Engineer: The target is the regulatory protein RecX from Rhizobiaceae: MDDDESREQNTQPTPRMLAWARNSAAYRLARRMMSRQELMQAVSRKARQKYEDIAPETVEILAQEAVRFGETMGAIDDQAYADVKSQSAARNGKSRRAIAQTLARKGIEKELVTAALEEVDDVLAAVRFARKRGYGPFRRKEADQRQLTRELSSLARNGFGFALAQRVVEMDQQEAEDLLLPPL

The starting design is a 69-residue minibinder: MEASREEIAALLESLARYVKIAEREEVNPEDVAGIVFRRVRQNLPYFSPEDRREVLKALRELKRRFDSQ

In silico complex, binder last:
């Protein structure tokens, strides 16, 4: 085997490697929605497994080719990703702050995160959070001061502001149920 | 909000274009078709029950054509 491993000029992927990157993207995107960063990271990890001693520059070129293909197919769209994921997270009782952190970790640009969050109702999300935990109007037993402090702390740790956390802990059952009613 | 029938029809009509892209770019055409099918399925909750039935019927027909190549 020829030992030209020291030649930096040979970091360009072959056409076969580029086709592999596109096929890796297609396989993944057929199965789930991914952010740009998620796809790049998944392809990069697989490239390092598949091609022993691959240069970091070559891995980056392969990851970029995967994303280019995904964008060509309309399957990589970070705005659509943010919109879908934020609505799902809100339905599961995640706060706007928690959603923003998750989207940022997935590589979504700040402007897109801000735009997606415009459609998230933190009051409704906090009520959903409380329902899951049996807090506030969803308690089965009277709360002493220790329980109230635990509920407020839990809401705060999960990204709900103090005023909203207090409102939810003190909310009566009828108001909470009205907020949870689906729109007509 | 509901996606319009025109938007879904345009997505389904693009399948032939995406297959041509798959051939040009040496990508498995089954996975390219899978991308289209997944995107359509993700929009199904926004359709009326009648439109959902039409879209699913179109998807089955396209899959049958595709599998018979």
């Amino acid at each position: 085997m020829d030992d030209d491993e020291s030649r930096e000029q040979n970091t360009q992927p072959t056409p076969r490697m580029l086709a592999w990157a596109r096929n890796s993207a297609a396989y993944r995107l057929a199965r789930r929605m991914m952010s740009r960063q998620e796809l790049m990271q998944a392809v990069s990890r697989k490239a390092r497994q598949k091609y022993e001693d691959i240069a970091p520059e070559t891995v980056e070129i392969l990851a970029q080719e995967a994303v280019r293909f995904g964008e060509t197919m309309g399957a990589i769209d970070d705005q659509a990703y943010a919109d879908v994921k934020s609505q799902s997270a809100a339905r599961n009782g995640k706060s706007r702050r928690a959603i923003a952190q998750t989207l940022a970790r997935k590589g979504i640009e700040k402007e897109l995160v801000t735009a997606a969050l415009e459609e998230v109702d933190d009051v409704l999300a906090a009520v959903r959070f409380a329902r899951k935990r049996g807090y506030g109007p969803f308690r089965r037993k009277e709360a002493d001061q220790r329980q109230l402090t635990r509920e407020l702390s839990s809401l705060a740790r999960n990204g709900f502001g103090f005023a909203l956390a207090q409102r939810v802990v003190e909310m009566d059952q009828q108001e909470a149920e009205d907020l949870l009613l689906p729109p007509l | 909000m509901e996606a319009s029938r025109e938007e879904i029809a345009a997505l389904l009509e693009s399948l032939a274009r995406y297959v041509k892209i798959a051939e040009r770019e040496e990508v498995n055409p089954e996975d390219v078709a899978g991308i289209v099918f997944r995107r359509v399925r993700q929009n199904l909750p926004y359709f009326s029950p009648e439109d959902r039935r039409e879209v699913l019927k179109a998807l089955r027909e396209l899959k049958r054509r595709f599998d018979s190549q």

How does it sit?

Analyst: Every structure and binding outcome here is predicted, not measured. Binder Y18, V32 and I35 gather around target M73, with I35 also covering target A26, L29 and A30. The loop between the binder's first two helices lies against target R22 and N23.

Engineer: Take E25I. Binder E25, in helix 1, forms salt bridges with target R22 and R68 and touches F69. Could the mutation cost some grip?

Analyst: Yes, the predicted grip loosens sharply, leaving no reliable binding pose. Isoleucine cannot pair with those arginines, which probably outweighs any relief from repulsion by target E65.

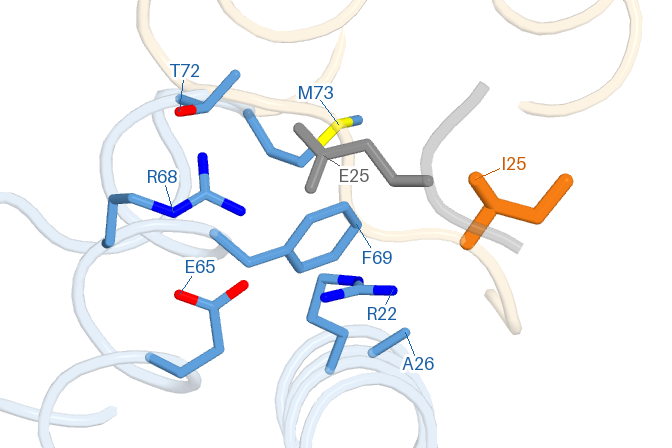
E25I is overlaid on the starting pose, with the old side chain gray, the new one orange, and target residues including R22, R68 and F69 blue. Each close-up shows one of several predicted models, with close polar atoms joined by dashes; the text goes by what most predictions agree on, which may be fewer bonds.

Engineer: Binder V27 rests on target R22, N23 and F69, I35 covers the patch around target L29, and binder R39 hydrogen-bonds to target M73's backbone. Do V27Y, I35T and R39P make the association less stable?

Analyst: Yes, much less stable in the prediction, with no dependable pose. Proline may disrupt helix 2, but the three effects can't be separated.

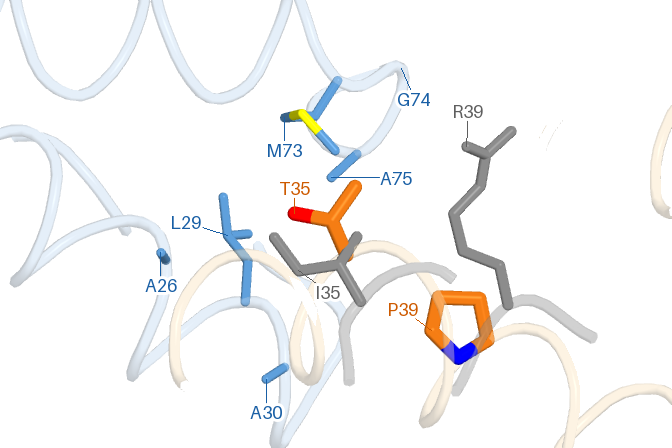
I35T and R39P are overlaid on the starting pose near target A26, L29, A30 and M73.

Engineer: What do V27F and I35V, at those same packing positions, do to the complex's strength alongside Q42R? Binder Q42 only grazes target M33.

Analyst: They are predicted to weaken it greatly, and the binder's placement becomes uncertain. Phenylalanine might crowd the loop while valine underfills its patch.

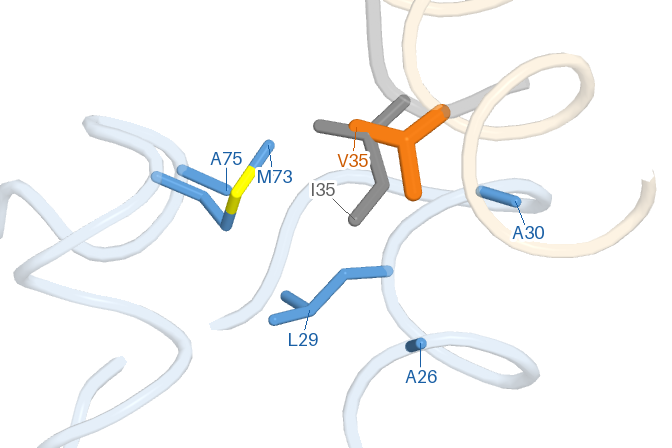
I35V is overlaid on the starting pose near target A26, L29, A30 and M73.

Engineer: Binder S68, in helix 3, has no lasting target contact. Tell me whether S68A affects binding.

Analyst: It doesn't appear to: predicted binding is about the same. Alanine makes no steady contact either, and the starting design remains the current lead.

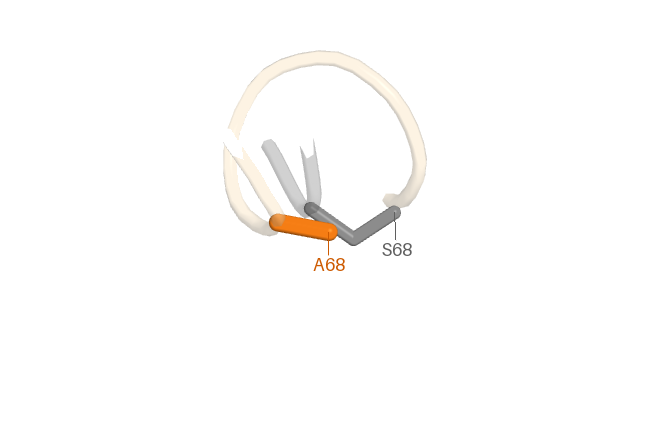
S68A is shown with the old binder overlaid on the new pose and no target residue close enough to draw.

Engineer: Binder Y18, in helix 1, leans on target M73. Could Y18Q cost some grip?

Analyst: Yes, the modelled grip loosens. Glutamine still touches M73 and adds a hydrogen bond to its backbone, so the contacts don't explain the loss. Perhaps a polar amide is costly beside that greasy side chain.

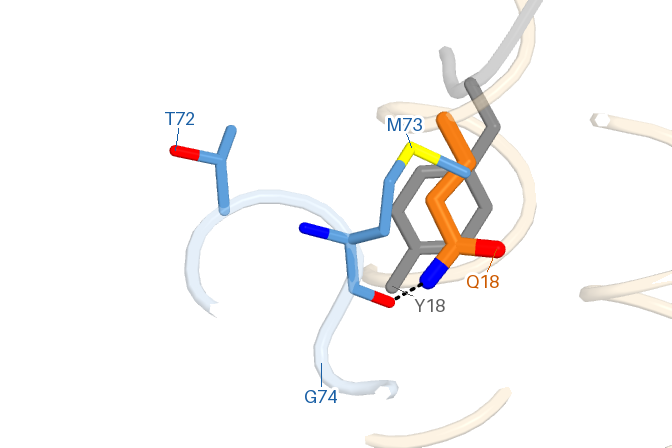
Y18Q is shown beside target T72, M73 and G74.

Engineer: E25Q, V27N and R39Y change the binder residues meeting target R68, F69 and the M73 backbone, respectively. Is the association less stable?

Analyst: Yes, computed stability falls steeply, with no trustworthy pose. Losing the charge at binder position 25 is a plausible contributor, as with E25I, though it isn't isolated here.

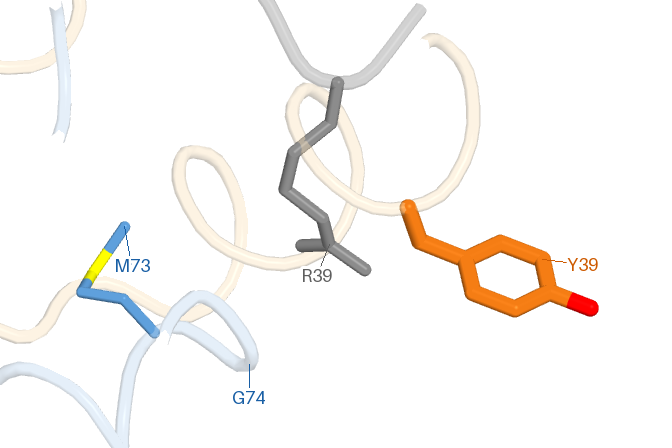
R39Y is overlaid on the starting pose beside target M73 and G74.

Engineer: Binder I21 brushes target F69, T72 and M73, binder E25 pairs with the arginines, and binder N28 makes a backbone hydrogen bond to target N23. What do I21V, E25D and N28L do to the complex's strength?

Analyst: They weaken it severely in the prediction, and no clear pose emerges. Aspartate keeps the charge, so reach may matter too, but either other mutation could be responsible.

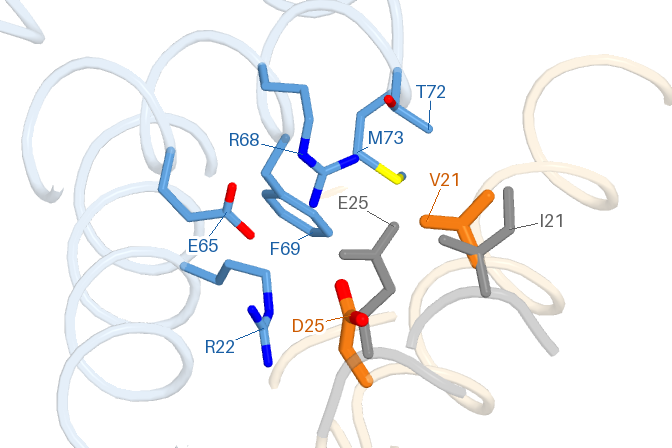
E25D and I21V are overlaid on the starting pose near target R22, R68, F69 and M73.

Engineer: Back to binder Y18, against target M73. Tell me whether Y18A affects binding.

Analyst: Apparently not: computed binding hardly changes. Alanine still touches M73, although binder E25 loses its salt bridge to target R22. The ring seems dispensable, suggesting that glutamine's trouble is its polarity.

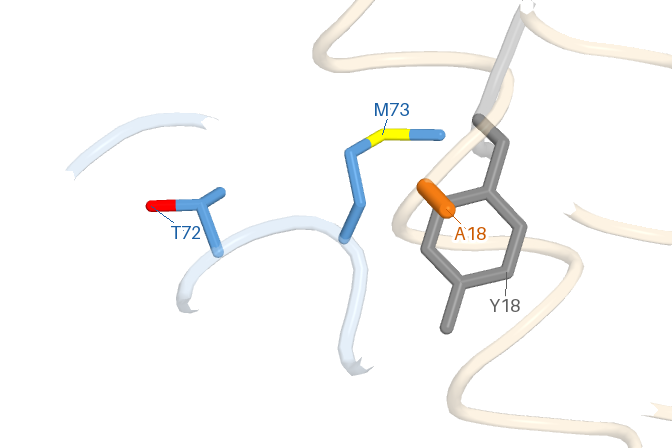
Y18A is shown beside target T72 and M73.

Engineer: Binder E26 has a salt bridge to target R22 and a backbone hydrogen bond to N23. Binder D31 lies on target A26 and Y27 and pairs with target R31, while binder F37 has no steady contact. Could E26Y, D31L and F37E cost some grip?

Analyst: No, the predicted grip tightens, and this mutant becomes the current lead. Both salt bridges go, but binder Y26 keeps the backbone bond, L31 keeps the packing, and Y18 gains a hydrogen bond to target M73's backbone. Leucine probably suits the alanine and aromatic ring better than aspartate does, though no single mutation can take the credit.

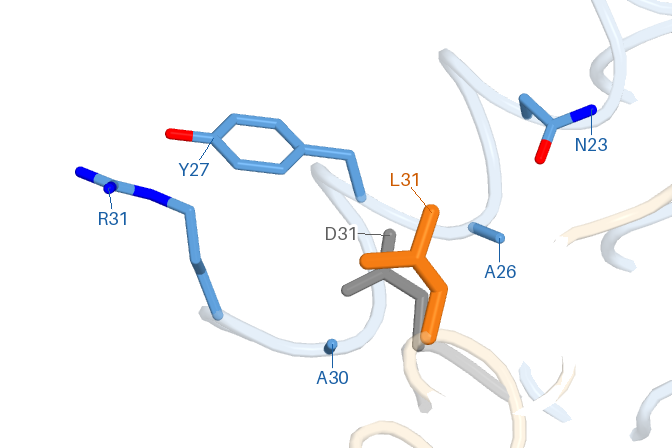
D31L is shown among target A26, Y27, A30 and R31.

Engineer: Binder V27 meets target R22, N23 and F69, binder L31 meets target A26 and Y27, and binder V32 meets target M73. Do V27I, L31K and V32Q destabilize the association?

Analyst: Yes, it is predicted to be far less stable, without a credible pose. Putting lysine and glutamine on largely nonpolar surface is a likely cause, especially with positive target R31 nearby.

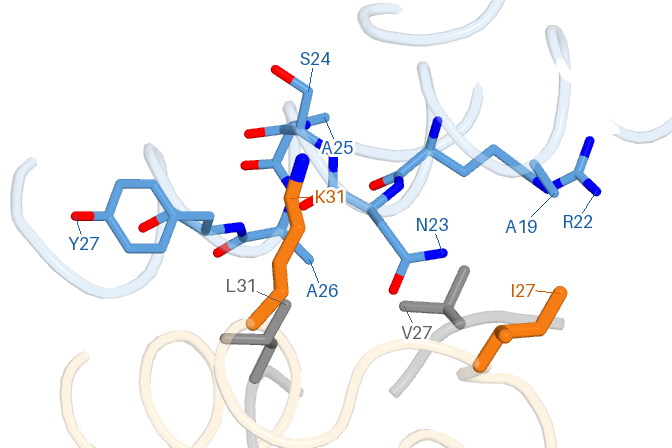
L31K and V27I are overlaid on the earlier pose near target R22, N23, A26 and Y27.

Engineer: Binder R39, in helix 2, bonds to target M73's backbone and lies against G74. What does R39V do to the complex's strength?

Analyst: It weakens the modelled complex. Valine only skims target G74 and A75. Binder Y18 also loses its hydrogen bond, and binder I21 its contact with target T72. A short nonpolar side chain cannot bond to that backbone, which likely explains the loss.

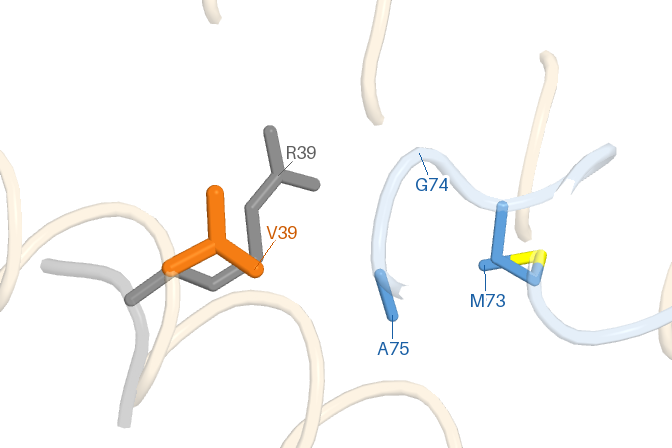
R39V is shown beside target M73, G74 and A75.

Engineer: Binder I21 now rests on target T72 and M73, binder V27 on target R22, N23 and F69, and binder I35 on target A26, L29 and A30. Tell me whether I21M, V27Y and I35Y affect binding.

Analyst: They seem to: predicted binding weakens drastically, and the pose is unreliable. Longer or bulkier side chains may not fit such close quarters.

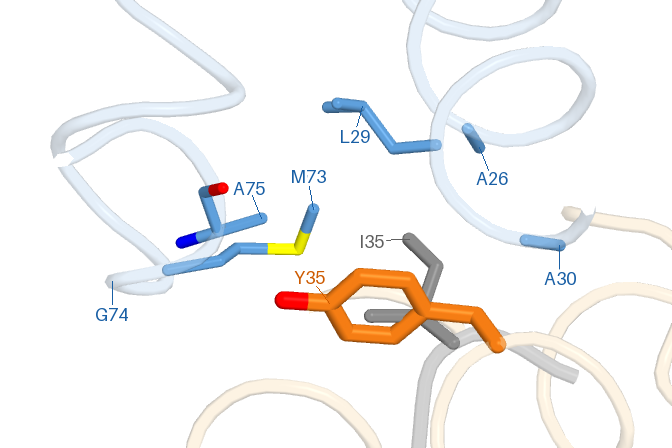
I35Y is shown near target A26, L29, A30 and M73.

Engineer: Binder L62, in helix 3, makes no steady target contact. Could L62A cost some grip?

Analyst: No, the computed grip tightens, so L62A joins E26Y, D31L and F37E in the current lead. Alanine has no steady contact either, but binder V32 now reaches target F69, and binder R38 reaches target R31. The helices may settle differently, an indirect effect the contacts can't establish.

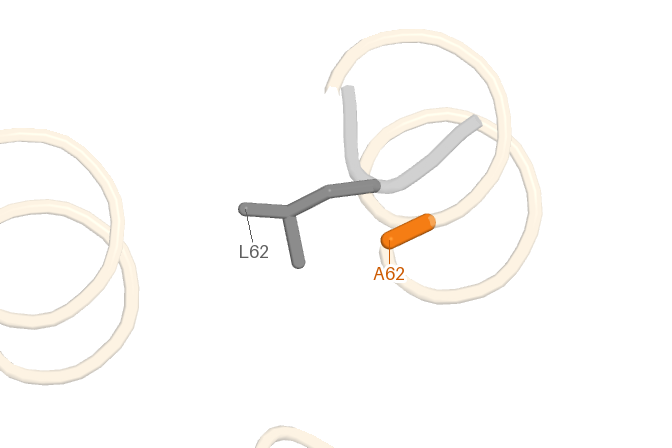
L62A is shown with the old binder overlaid on the new pose and no target residue within drawing range.

Engineer: Binder R39 now bonds to the backbones of target M73 and G74. Does R39K make the association less stable?

Analyst: Yes, predicted stability drops. Lysine merely brushes those residues, and binder V32 loses target F69. Positive charge alone seems insufficient; arginine's reach and multiple hydrogen-bond donors probably matter.

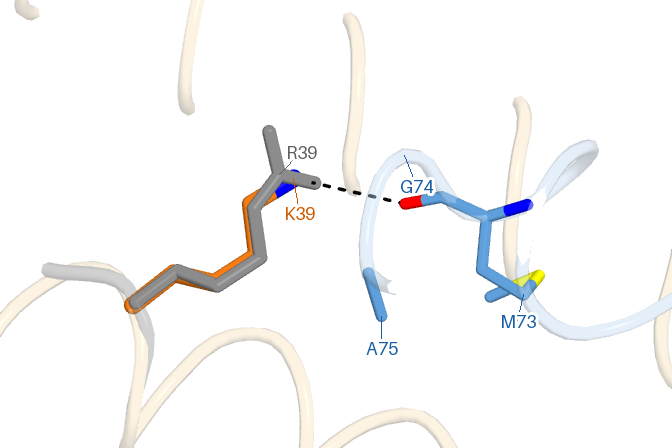
R39K is shown beside target M73, G74 and A75.

Engineer: Binder G34 grazes target A30, binder R39 holds that backbone, and binder F47 has no lasting contact. What do G34N, R39V and F47Y do to the complex's strength?

Analyst: They are expected to weaken it greatly. Binder N34 and V39 only graze the target, and Y47 makes no steady contact. Binder I21, V32 and R38 lose target M73, F69 and A30, respectively. R39V probably contributes, given its effect alone.

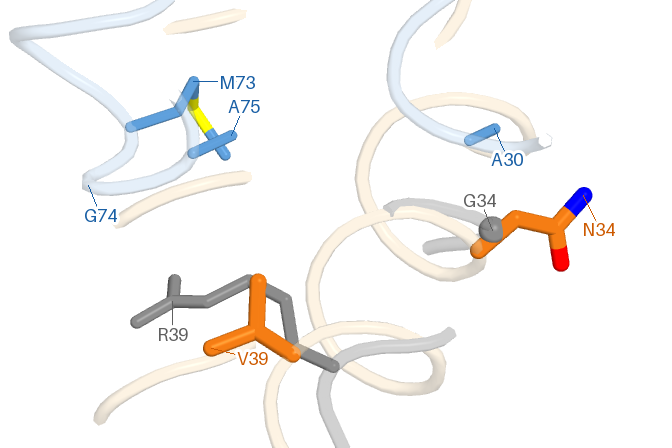
R39V and G34N are shown with target A30, M73, G74 and A75.

Engineer: Binder Y26 makes a backbone bond to target N23, binder L31 covers target A26 and Y27, and binder V32 touches target F69 and M73. Tell me whether Y26S, L31A and V32I affect binding.

Analyst: They seem to: modelled binding is far weaker. Those contacts all persist, and binder N28 and R38 even gain contacts with target Y27 and M33, respectively. However, binder I21 loses target T72 and M73. Alanine may cover too little, or isoleucine may nudge helix 1 away.

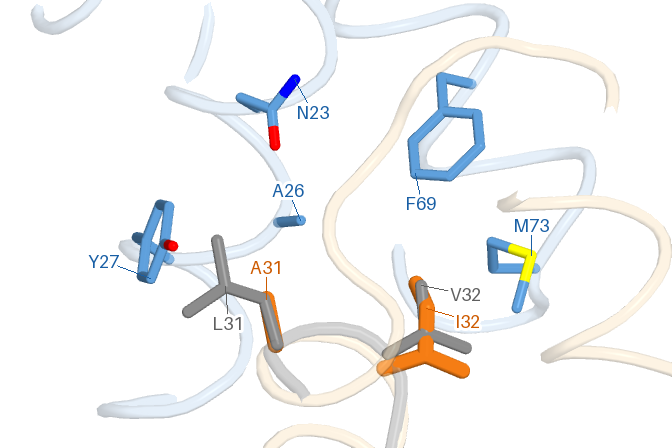
L31A and V32I are shown with target A26, Y27, F69 and M73.

Engineer: Which design comes out best overall?

Analyst: The one carrying E26Y, D31L, F37E and L62A, predicted to bind better than the start: MEASREEIAALLESLARYVKIAEREYVNPELVAGIVERRVRQNLPYFSPEDRREVLKALREAKRRFDSQ

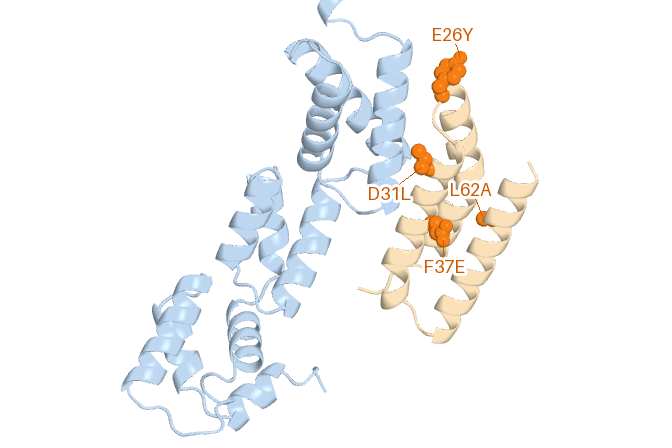
The final complex shows the target in pale blue and the binder in pale orange, with side chains that differ from the start as orange spheres.

Engineer: What does this target want from a binder?

Analyst: The predictions favor a snug aliphatic center: binder I21, V27, L31, V32 and I35 against the surface around target A26, Y27, L29, F69 and M73. Evidence for those positions comes from combined mutations, so individual preferences are tentative.

Around it, they favor binder E25 facing target R22 and R68, loop backbone bonds to target N23, and binder R38 and R39 bonding to the target's backbone at L29 and at M73 and G74. Single mutations support E25 and R39 most directly. Binder position 18 accepts tyrosine or alanine better than glutamine. The predictions argue against replacing E25 or R39, even with lysine at 39, and against putting bulky aromatics or polar groups into the center.